# Mutating a minibinder against prephenate dehydratase

The target is prephenate dehydratase from Pseudomonadota, an enzyme of phenylalanine biosynthesis.

Target sequence, possibly a single domain: MVLAKRNNSDEIKTVATHPAPQSLVAHQYDKIFANSNADAAVLCKAERADACITTLVAAKRYELNIVKKFGQVPMAFLLHSLKSAHHEAI

Starting binder, 88 residues: VPPREIVIAIAPDGVAGAERWTVVYTDSDGRSLVVRMPRRDAERVYREGLRGSRDYEVLPLVVADIDAFEEAALNAPDQAAAIRRLAA

Here is the predicted structure of the unmutated complex.
Amino acid sequence: MVLAKRNNSDEIKTVATHPAPQSLVAHQYDKIFANSNADAAVLCKAERADACITTLVAAKRYELNIVKKFGQVPMAFLLHSLKSAHHEAI
Amino acid sequence: VPPREIVIAIAPDGVAGAERWTVVYTDSDGRSLVVRMPRRDAERVYREGLRGSRDYEVLPLVVADIDAFEEAALNAPDQAAAIRRLAA
């Protein structure tokens, strides 16, 4: 997880973040909630926020500068899919 | 009508070993719910979620490398597709 910003940003006041890693946003900044780590980077690239909390991969994809690295955060996912939903004939 | 897919994302707040954890429920209808809870409650959500339910089957994924997950997510149409690719 990283804090990233545009090359031409001088001051950070707002930080885009997904709700899960929001504790990585320093207290003095205003949060703008994003739908994903990649969406946080998109909001920053689009000038909708001054900086973002995102992954290194997303920051690189959107050509953002890395301001700070927080390291790896473990995650678990459970994908629940409807049983035989594609066979539902009702 | 129940949603076709529900993704339950479970992570510690900011750091590994955090006492507070975040659980995010995202469904295929675009609805989401964010719940912050103590670690033991997040662990219970994970254990109970692994069992699935009468109407839902379960595909678990544990991610140690968030950047590997993000690469898959950027190249997938949605989060469920990324999970399927990485769990395969």
């Amino acid at each position: 997880m990283v804090l990233a910003k545009r090359n031409n940003s001088d001051e950070i006041k707002t930080v885009a973040t997904h709700p899960a890693p929001q504790s990585l946003v320093a207290h003095q900044y205003d949060k703008i909630f994003a739908n994903s780590n990649a969406d946080a980077a998109v909001l920053c690239k689009a000038e909708r926020a001054d900086a973002c909390i995102t992954t290194l991969v997303a920051a690189k994809r959107y050509e953002l500068n890395i301001v700070k690295k927080f390291g790896q955060v473990p995650m678990a996912f459970l994908l629940h899919s409807l049983k035989s939903a594609h066979h539902e004939a009702i | 009508v129940p949603p076709r897919e529900i993704v339950i994302a479970i992570a510690p707040d900011g750091v590994a070993g955090a006492e507070r954890w975040t659980v995010v429920y995202t469904d295929s209808d675009g609805r989401s719910l964010v719940v912050r809870m103590p670690r033991r409650d997040a662990e219970r959500v994970y254990r109970e979620g692994l069992r699935g339910s009468r109407d839902y089957e379960v595909l678990p994924l544990v991610v140690a490398d968030i950047d590997a997950f993000e690469e898959a997510a950027l190249n997938a149409p949605d989060q469920a597709a990324a999970i399927r690719r990485l769990a395969a």

The site centers on a largely hydrophobic target strand, Pro74 to Leu82. The binder flanks it with two extended segments that hydrogen-bond to its backbone, while a binder helix reaches target Thr55, Val57 and Arg61. All structures and outcomes here are computed predictions, untested by experiment. Each mutant is made from, and compared with, the best design so far, called the incumbent.

## 1. Ala11Ser, Leu59Arg, Ile66Pro, Glu71Asp

Binder Ala11 rests on target Met75, Leu59 on target Leu79, and Ile66 on target Met1, Thr55 and Met75; Glu71 grazes target Val57. The mutant is inferior by the score. It has no reliable pose, so contacts cannot explain the loss, though proline may disturb its helix.

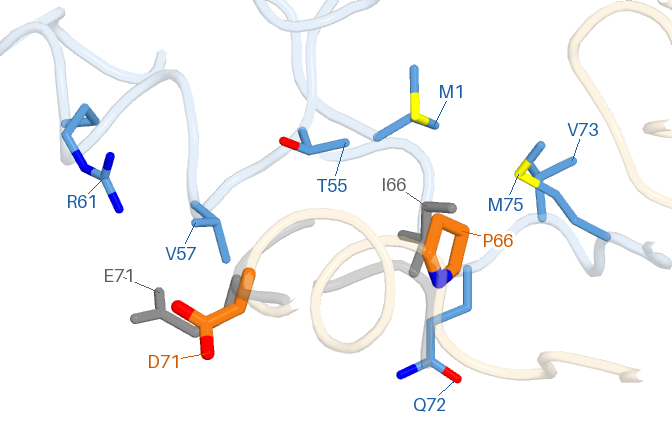
Ile66Pro and Glu71Asp near target Met1, Val57 and Met75, with old side chains gray, new ones orange and target residues blue. Each close-up shows one of several predicted models, with close polar atoms joined by dashes; the text counts only contacts that most of the models share.

## 2. Val58Ile

Binder Val58 sits in a strand against target Leu78 and His80. By the score, the mutant is level with the incumbent, which stays. Isoleucine touches the same partners, suggesting that its extra carbon fits but adds little.

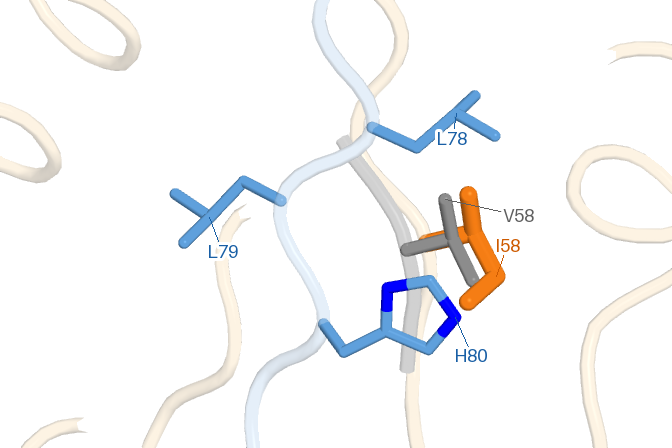
Val58Ile beside target Leu78 and His80.

## 3. Tyr56Arg

On the same binder strand, Tyr56 covers target His80, Ser81 and Leu82. The score is essentially unchanged, and tyrosine stays. Arginine keeps the latter two contacts, so the ring's contact with the histidine appears dispensable.

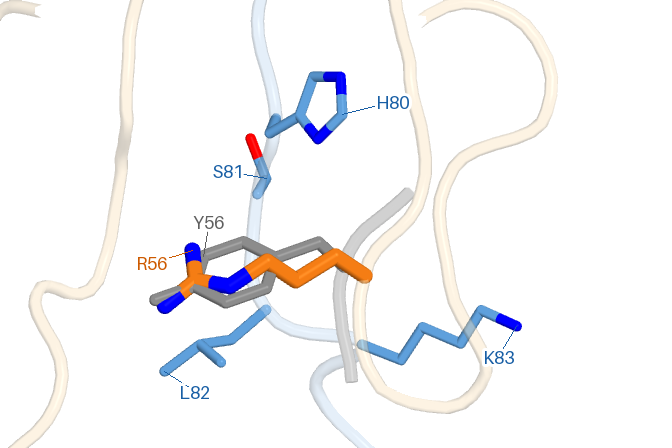
Tyr56Arg beside target His80, Ser81 and Leu82.

## 4. Arg4Tyr, Arg54Ile, Leu61Ala, Glu70Leu

Binder loop residues Arg4, Arg54 and Leu61 make backbone hydrogen bonds to target Leu82, Lys83 and Phe77, respectively, while helical Glu70 lies against target Thr55 and Val57. This combination is far inferior by the score. Its placement is uncertain, and no single mutation can be blamed.

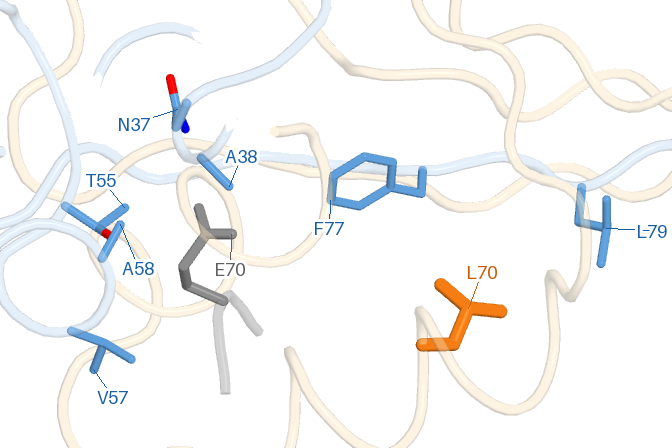
Glu70Leu, laid onto the incumbent's pose, near target Thr55, Val57 and Ala58.

## 5. Leu59Arg

Binder Leu59, in a loop, both pairs with the backbone of target Leu79 and packs against that residue. The score shows a near tie, so leucine stays. Arginine loses the packing but keeps the hydrogen bond, which suggests that the backbone matters more here.

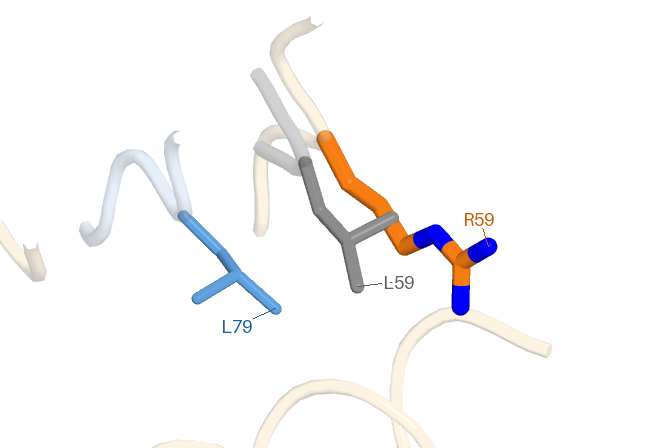
Leu59Arg beside target Leu79.

## 6. Leu59Asn

The same binder leucine, against target Leu79, now becomes a small polar residue. This mutant is neither superior nor inferior by the score and is set aside. Asparagine preserves both pairing and packing, so a hydrophobic side chain seems unnecessary here.

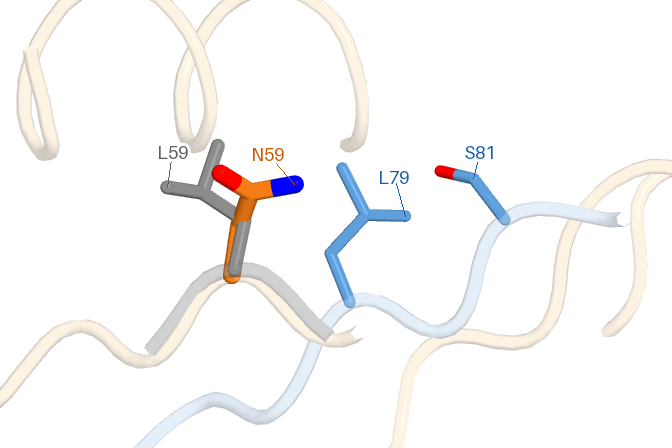
Leu59Asn near target Leu79 and Ser81.

## 7. Val24Asp, Glu57Thr, Leu59Arg, Val62Ile

Binder Val24 skims target His18, and Val62 skims target Met75 and Ala76. Binder Glu57 and Leu59 pair with target Ser81 and Leu79. The score hardly moves, and the incumbent stands. Binder Asp24 gains a hydrogen bond to target His18, Thr57 adds one to target Ser81, and Ile62 meets target Ala76. Losses may offset these gains, including binder Arg84's bond to target Ser81.

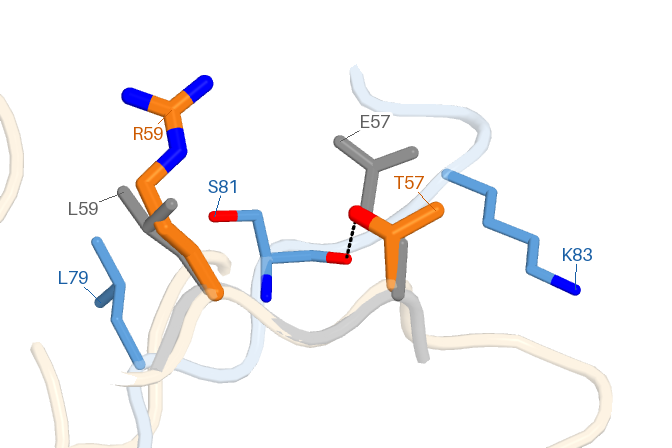
Glu57Thr and Leu59Arg along target Leu79, Ser81 and Lys83.

## 8. Val7Thr, Leu59Ala, Leu61Thr, Phe69His

Binder Val7 lightly contacts the central target strand, Leu59 rests on target Leu79, and Leu61 and Phe69 lean on target Phe77. The score ranks this mutant inferior. No dependable pose emerges; stripping several hydrophobic side chains from around a hydrophobic strand is a plausible cause.

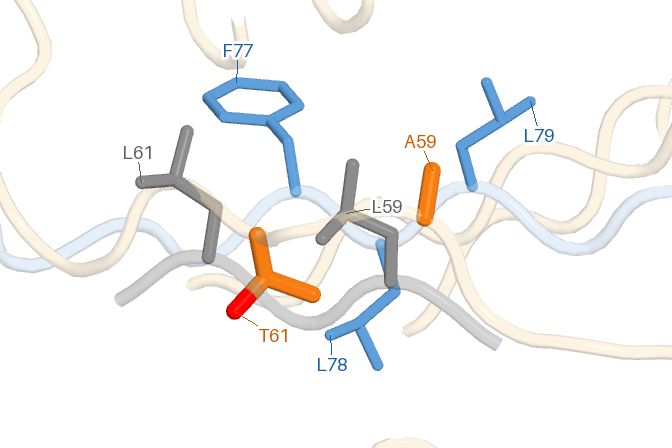
Leu61Thr and Leu59Ala near target Phe77, Leu78 and Leu79.

## 9. Pro3Tyr, Gly14Thr, Val62Met, Ile66Tyr

Binder Pro3 and Val62 make only glancing contacts, Gly14's backbone bonds to target Ser23, and Ile66 nestles among target Met1, Thr55 and Met75. The result is inferior by the score. Binder Met62 reaches target Ala76, and Tyr66 leaves target Thr55 while gaining Asn37 and Phe77. Binder Thr14 lacks glycine's bond, and Asp67 loses its bonds to target Val57 and Gln72. The bulky ring at 66 may shift the helix, though its effect is not isolated.

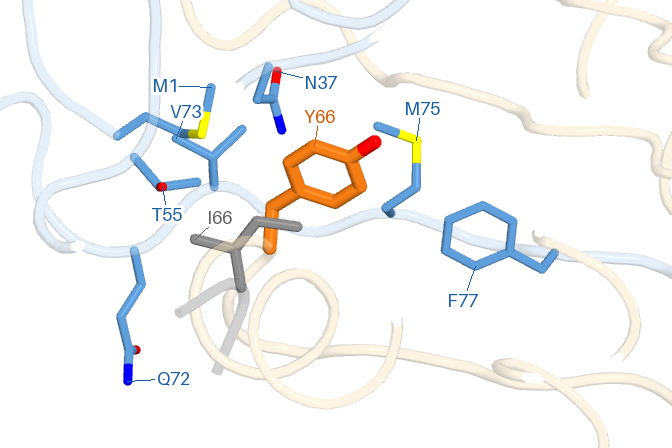
Ile66Tyr among target Met1, Asn37, Thr55, Met75 and Phe77.

## 10. Pro3Tyr, Ile10Trp, Gly49Val, Glu70Val

Binder Pro3 brushes target Leu82, the backbones of Ile10 and Gly49 bond to target Ala76 and His80, and Glu70 contacts target Thr55 and Val57. By the score, the mutant is greatly inferior. It cannot be placed with confidence, perhaps because larger side chains crowd the target strand.

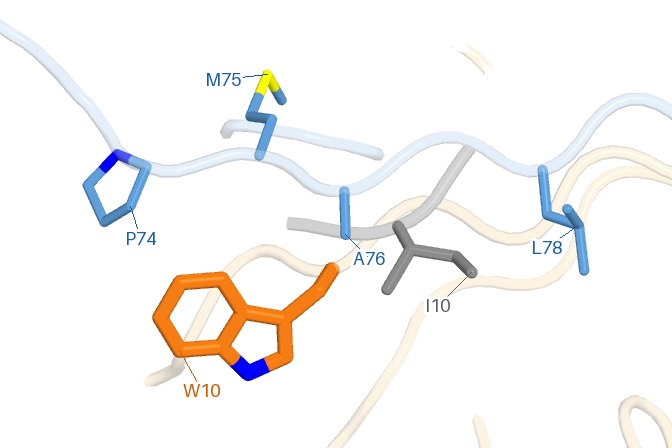
Ile10Trp near target Met75, Ala76 and Leu78.

## 11. Leu61Pro

Binder Leu61, in the loop between two strands, pairs with the backbone of target Phe77 and packs against it. The mutant is far superior by the score and becomes the incumbent.

Proline itself hardly contacts the target, but the pairing shifts by one residue. Target Phe77 now bonds to binder Val62, and target Met75 to binder Ala64 instead of Val63. Proline has no amide hydrogen to donate and restricts the backbone, so it probably steers the following strand into a better-fitting register.

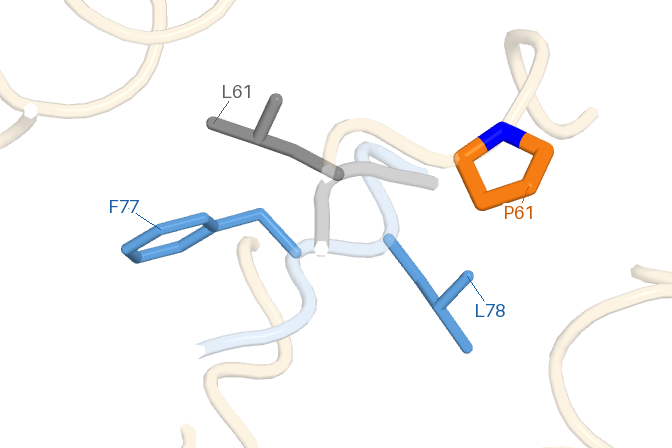
Leu61Pro beside target Phe77 and Leu78.

## 12. Arg84Glu

Arg84, in the binder's third helix, lies against target Leu79. Reversing its charge proves inferior by the score. Glutamate scarcely reaches that leucine, suggesting that arginine's long aliphatic stem provides useful packing.

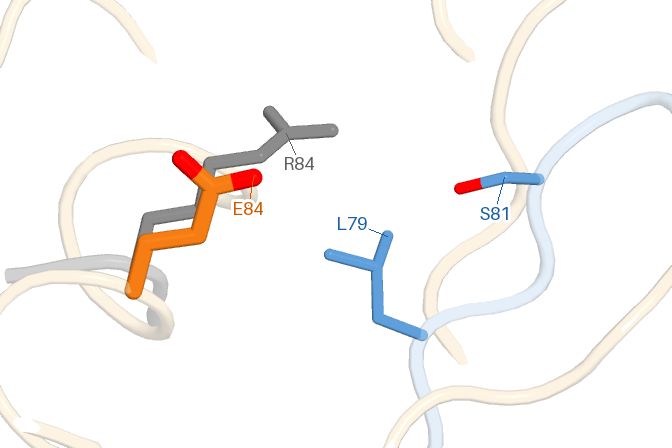
Arg84Glu near target Leu79 and Ser81.

## 13. Glu57Arg

Binder strand residue Glu57 pairs with target Ser81 and touches target Lys83. The score finds this mutant superior, and Arg57 joins Pro61 in the incumbent. Arginine keeps the same contacts, so they do not explain the gain; charge alone would have favored glutamate beside a lysine.

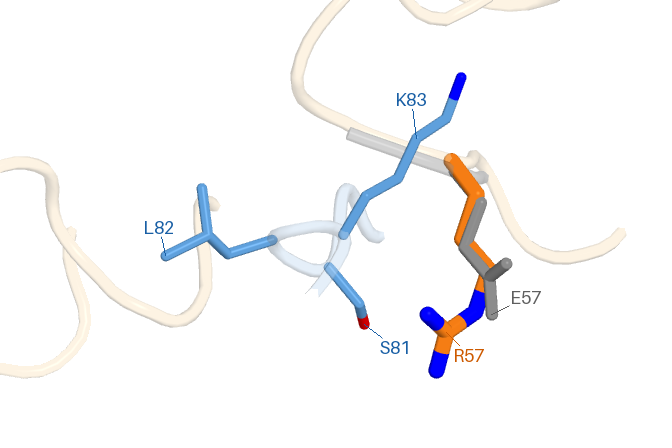
Glu57Arg beside target Ser81 and Lys83.

## 14. Leu74Phe

Leu74, in the binder's second helix, rests on target Arg61. The mutant comes out far inferior by the score. Phenylalanine adds contacts with target Ala38, Val57 and Ala58, but elsewhere binder Asp13, Val34 and Arg36 lose contacts with target Ser23, Ala20 and Pro19, respectively. The larger ring may tilt the binder away from that patch.

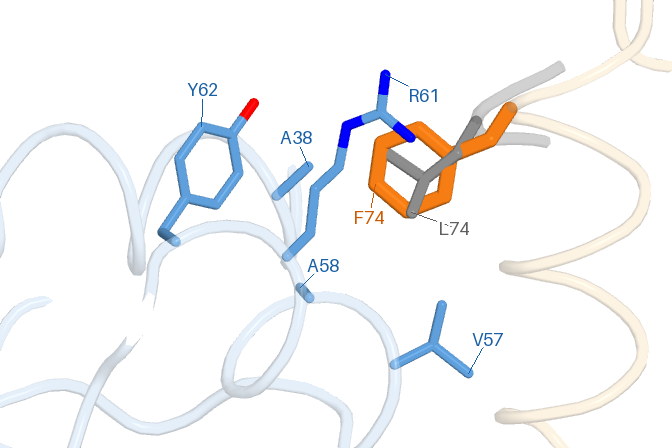
Leu74Phe among target Ala38, Val57, Ala58 and Arg61.

## 15. Val24Phe, Asp67Gln, Glu71Val, Ile83Trp

Binder Val24 grazes target His18 and Ala20, and Asp67 bonds to the backbone of target Leu56. Binder Glu71 and Ile83 contact target Val57 and Phe77, respectively. Together the mutations are markedly inferior by the score. With no trustworthy pose, crowding by the aromatic rings and loss of the aspartate's bond are only possibilities.

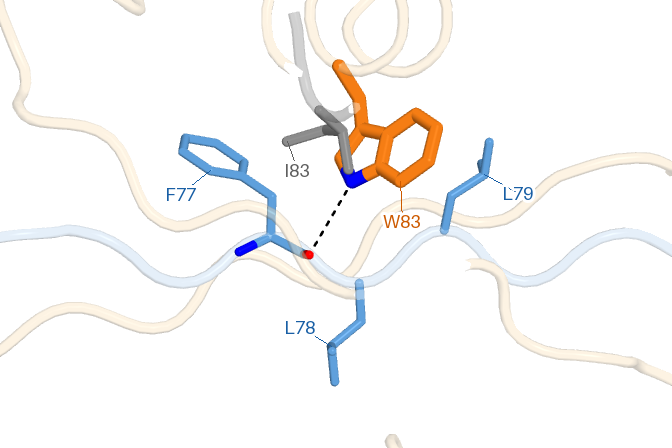
Ile83Trp near target Phe77 and Leu79.

## 16. Ile66Pro

At the start of the binder's second helix, Ile66 fits among target Met1, Thr55, Val73 and Met75, and pairs with that valine's backbone. Proline is far inferior by the score. It retains only the methionine contacts and loses the backbone bond, probably because it offers less reach and no amide hydrogen. This may also account for mutant 1.

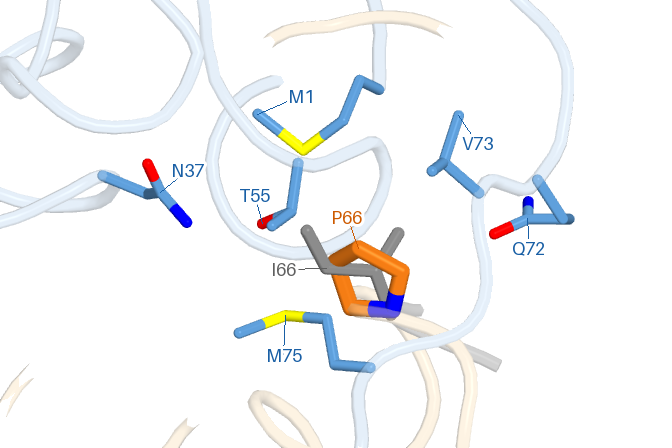
Ile66Pro among target Met1, Thr55, Val73 and Met75.

## 17. Ile8Asn, Ile10Leu, Arg57Gln, Phe69Met

Binder strand residues Ile8, Ile10 and Arg57 pair with target Leu78, Ala76 and Ser81, while Phe69 meets target Phe77. The score places this mutant far below the incumbent. Its pose is unresolved, but replacing two strand-favoring isoleucines could weaken the pairing.

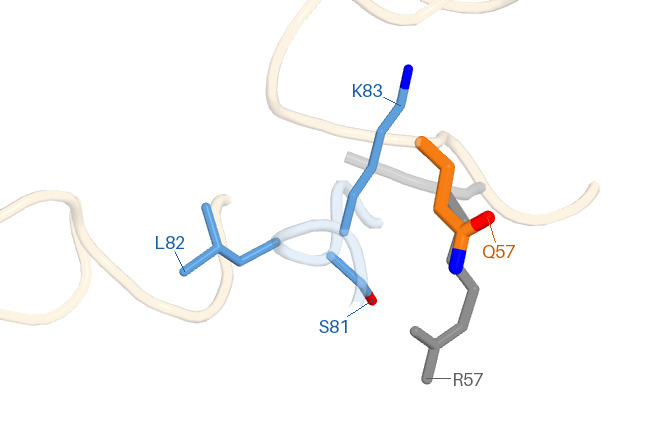
Arg57Gln beside target Ser81 and Lys83.

## 18. Ile6Tyr, Gly49Asn, Ser53Gln, Asp67Tyr

The backbones of binder Ile6 and Gly49 bond to target His80, and that of Ser53 to target Lys83. Binder Asp67 bonds to the backbone of target Leu56. This set is inferior by a wide margin on the score. No credible pose is available to explain it, although every replacement adds bulk at a hydrogen-bonded position.

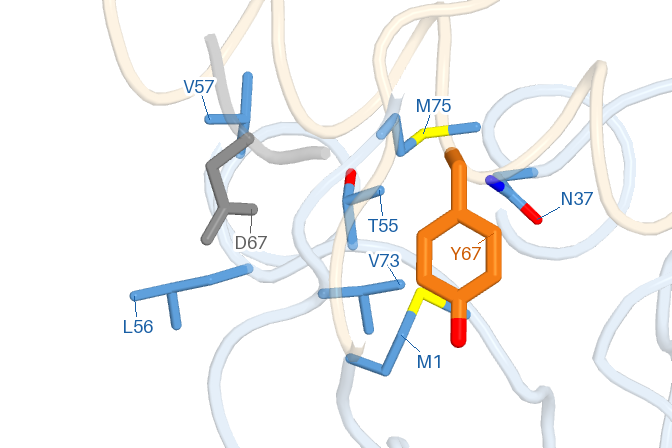
Asp67Tyr, laid onto the incumbent's pose, near target Thr55, Leu56 and Val57.

## 19. Val24Thr, Gly49Ala, Leu59Glu, Val62Ile

Binder Val24 skims target His18 and Ala20, while Gly49, Leu59 and Val62 bond through their backbones to target His80, Leu79 and Phe77. Superior by the score, this mutant becomes the incumbent.

Those backbone bonds persist, and binder Thr24 remains peripheral. Binder Glu59 and Arg84 both gain hydrogen bonds to target Ser81, and Pro61 settles against target Leu78. The added polar contacts may help, as may alanine's stabilization of the first helix, but no mutation can be credited alone.

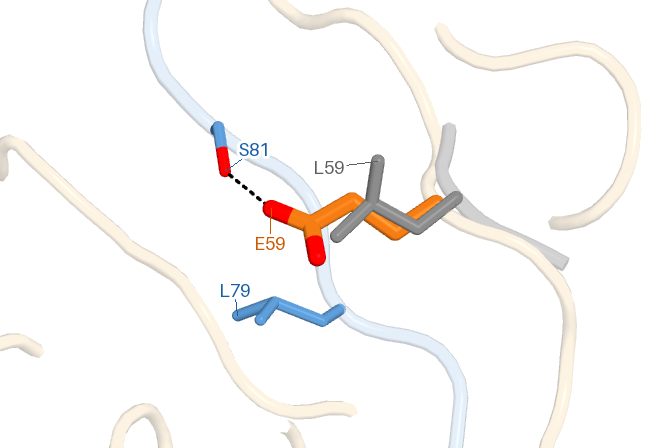
Leu59Glu beside target Leu79 and Ser81.

## The final design

Mutant 19 is the best overall, far superior to the start by the score, with a confidently predicted interface. It carries Val24Thr, Gly49Ala, Glu57Arg, Leu59Glu, Leu61Pro and Val62Ile.

Final sequence: VPPREIVIAIAPDGVAGAERWTVTYTDSDGRSLVVRMPRRDAERVYREALRGSRDYRVEPPIVADIDAFEEAALNAPDQAAAIRRLAA

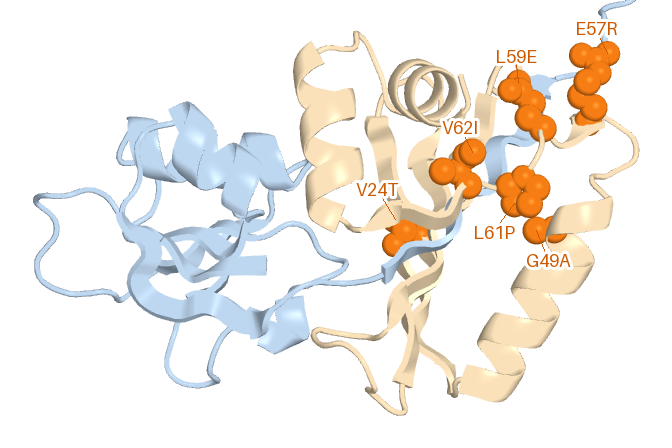
The final complex, with the target pale blue, the binder pale orange and side chains that differ from the start as orange spheres.

## What this target wants

The predictions favor backbone pairing along both edges of the target's central strand, through binder positions 4, 6, 8 and 10 on one side and 55, 57, 59, 62 and 64 on the other. Proline at 61 gives the largest gain, apparently by resetting the register.

Around that framework, they favor binder isoleucine at 66, leucine at 74, and arginine over glutamate at 57 and 84. The best design also keeps isoleucines at 6, 8 and 10, aspartate at 67, glutamate at 70, and hydrophobic residues at 69 and 83 over target Phe77, though these positions are tested only in combination. Binder positions 56, 58 and 59 tolerate change, and glutamate at 59 can reach target Ser81.

The predictions disfavor proline at 66, phenylalanine at 74, and combinations that add much bulk or remove hydrophobic cover along the strand. They reward the fit of the whole interface more than extra contacts at any one residue.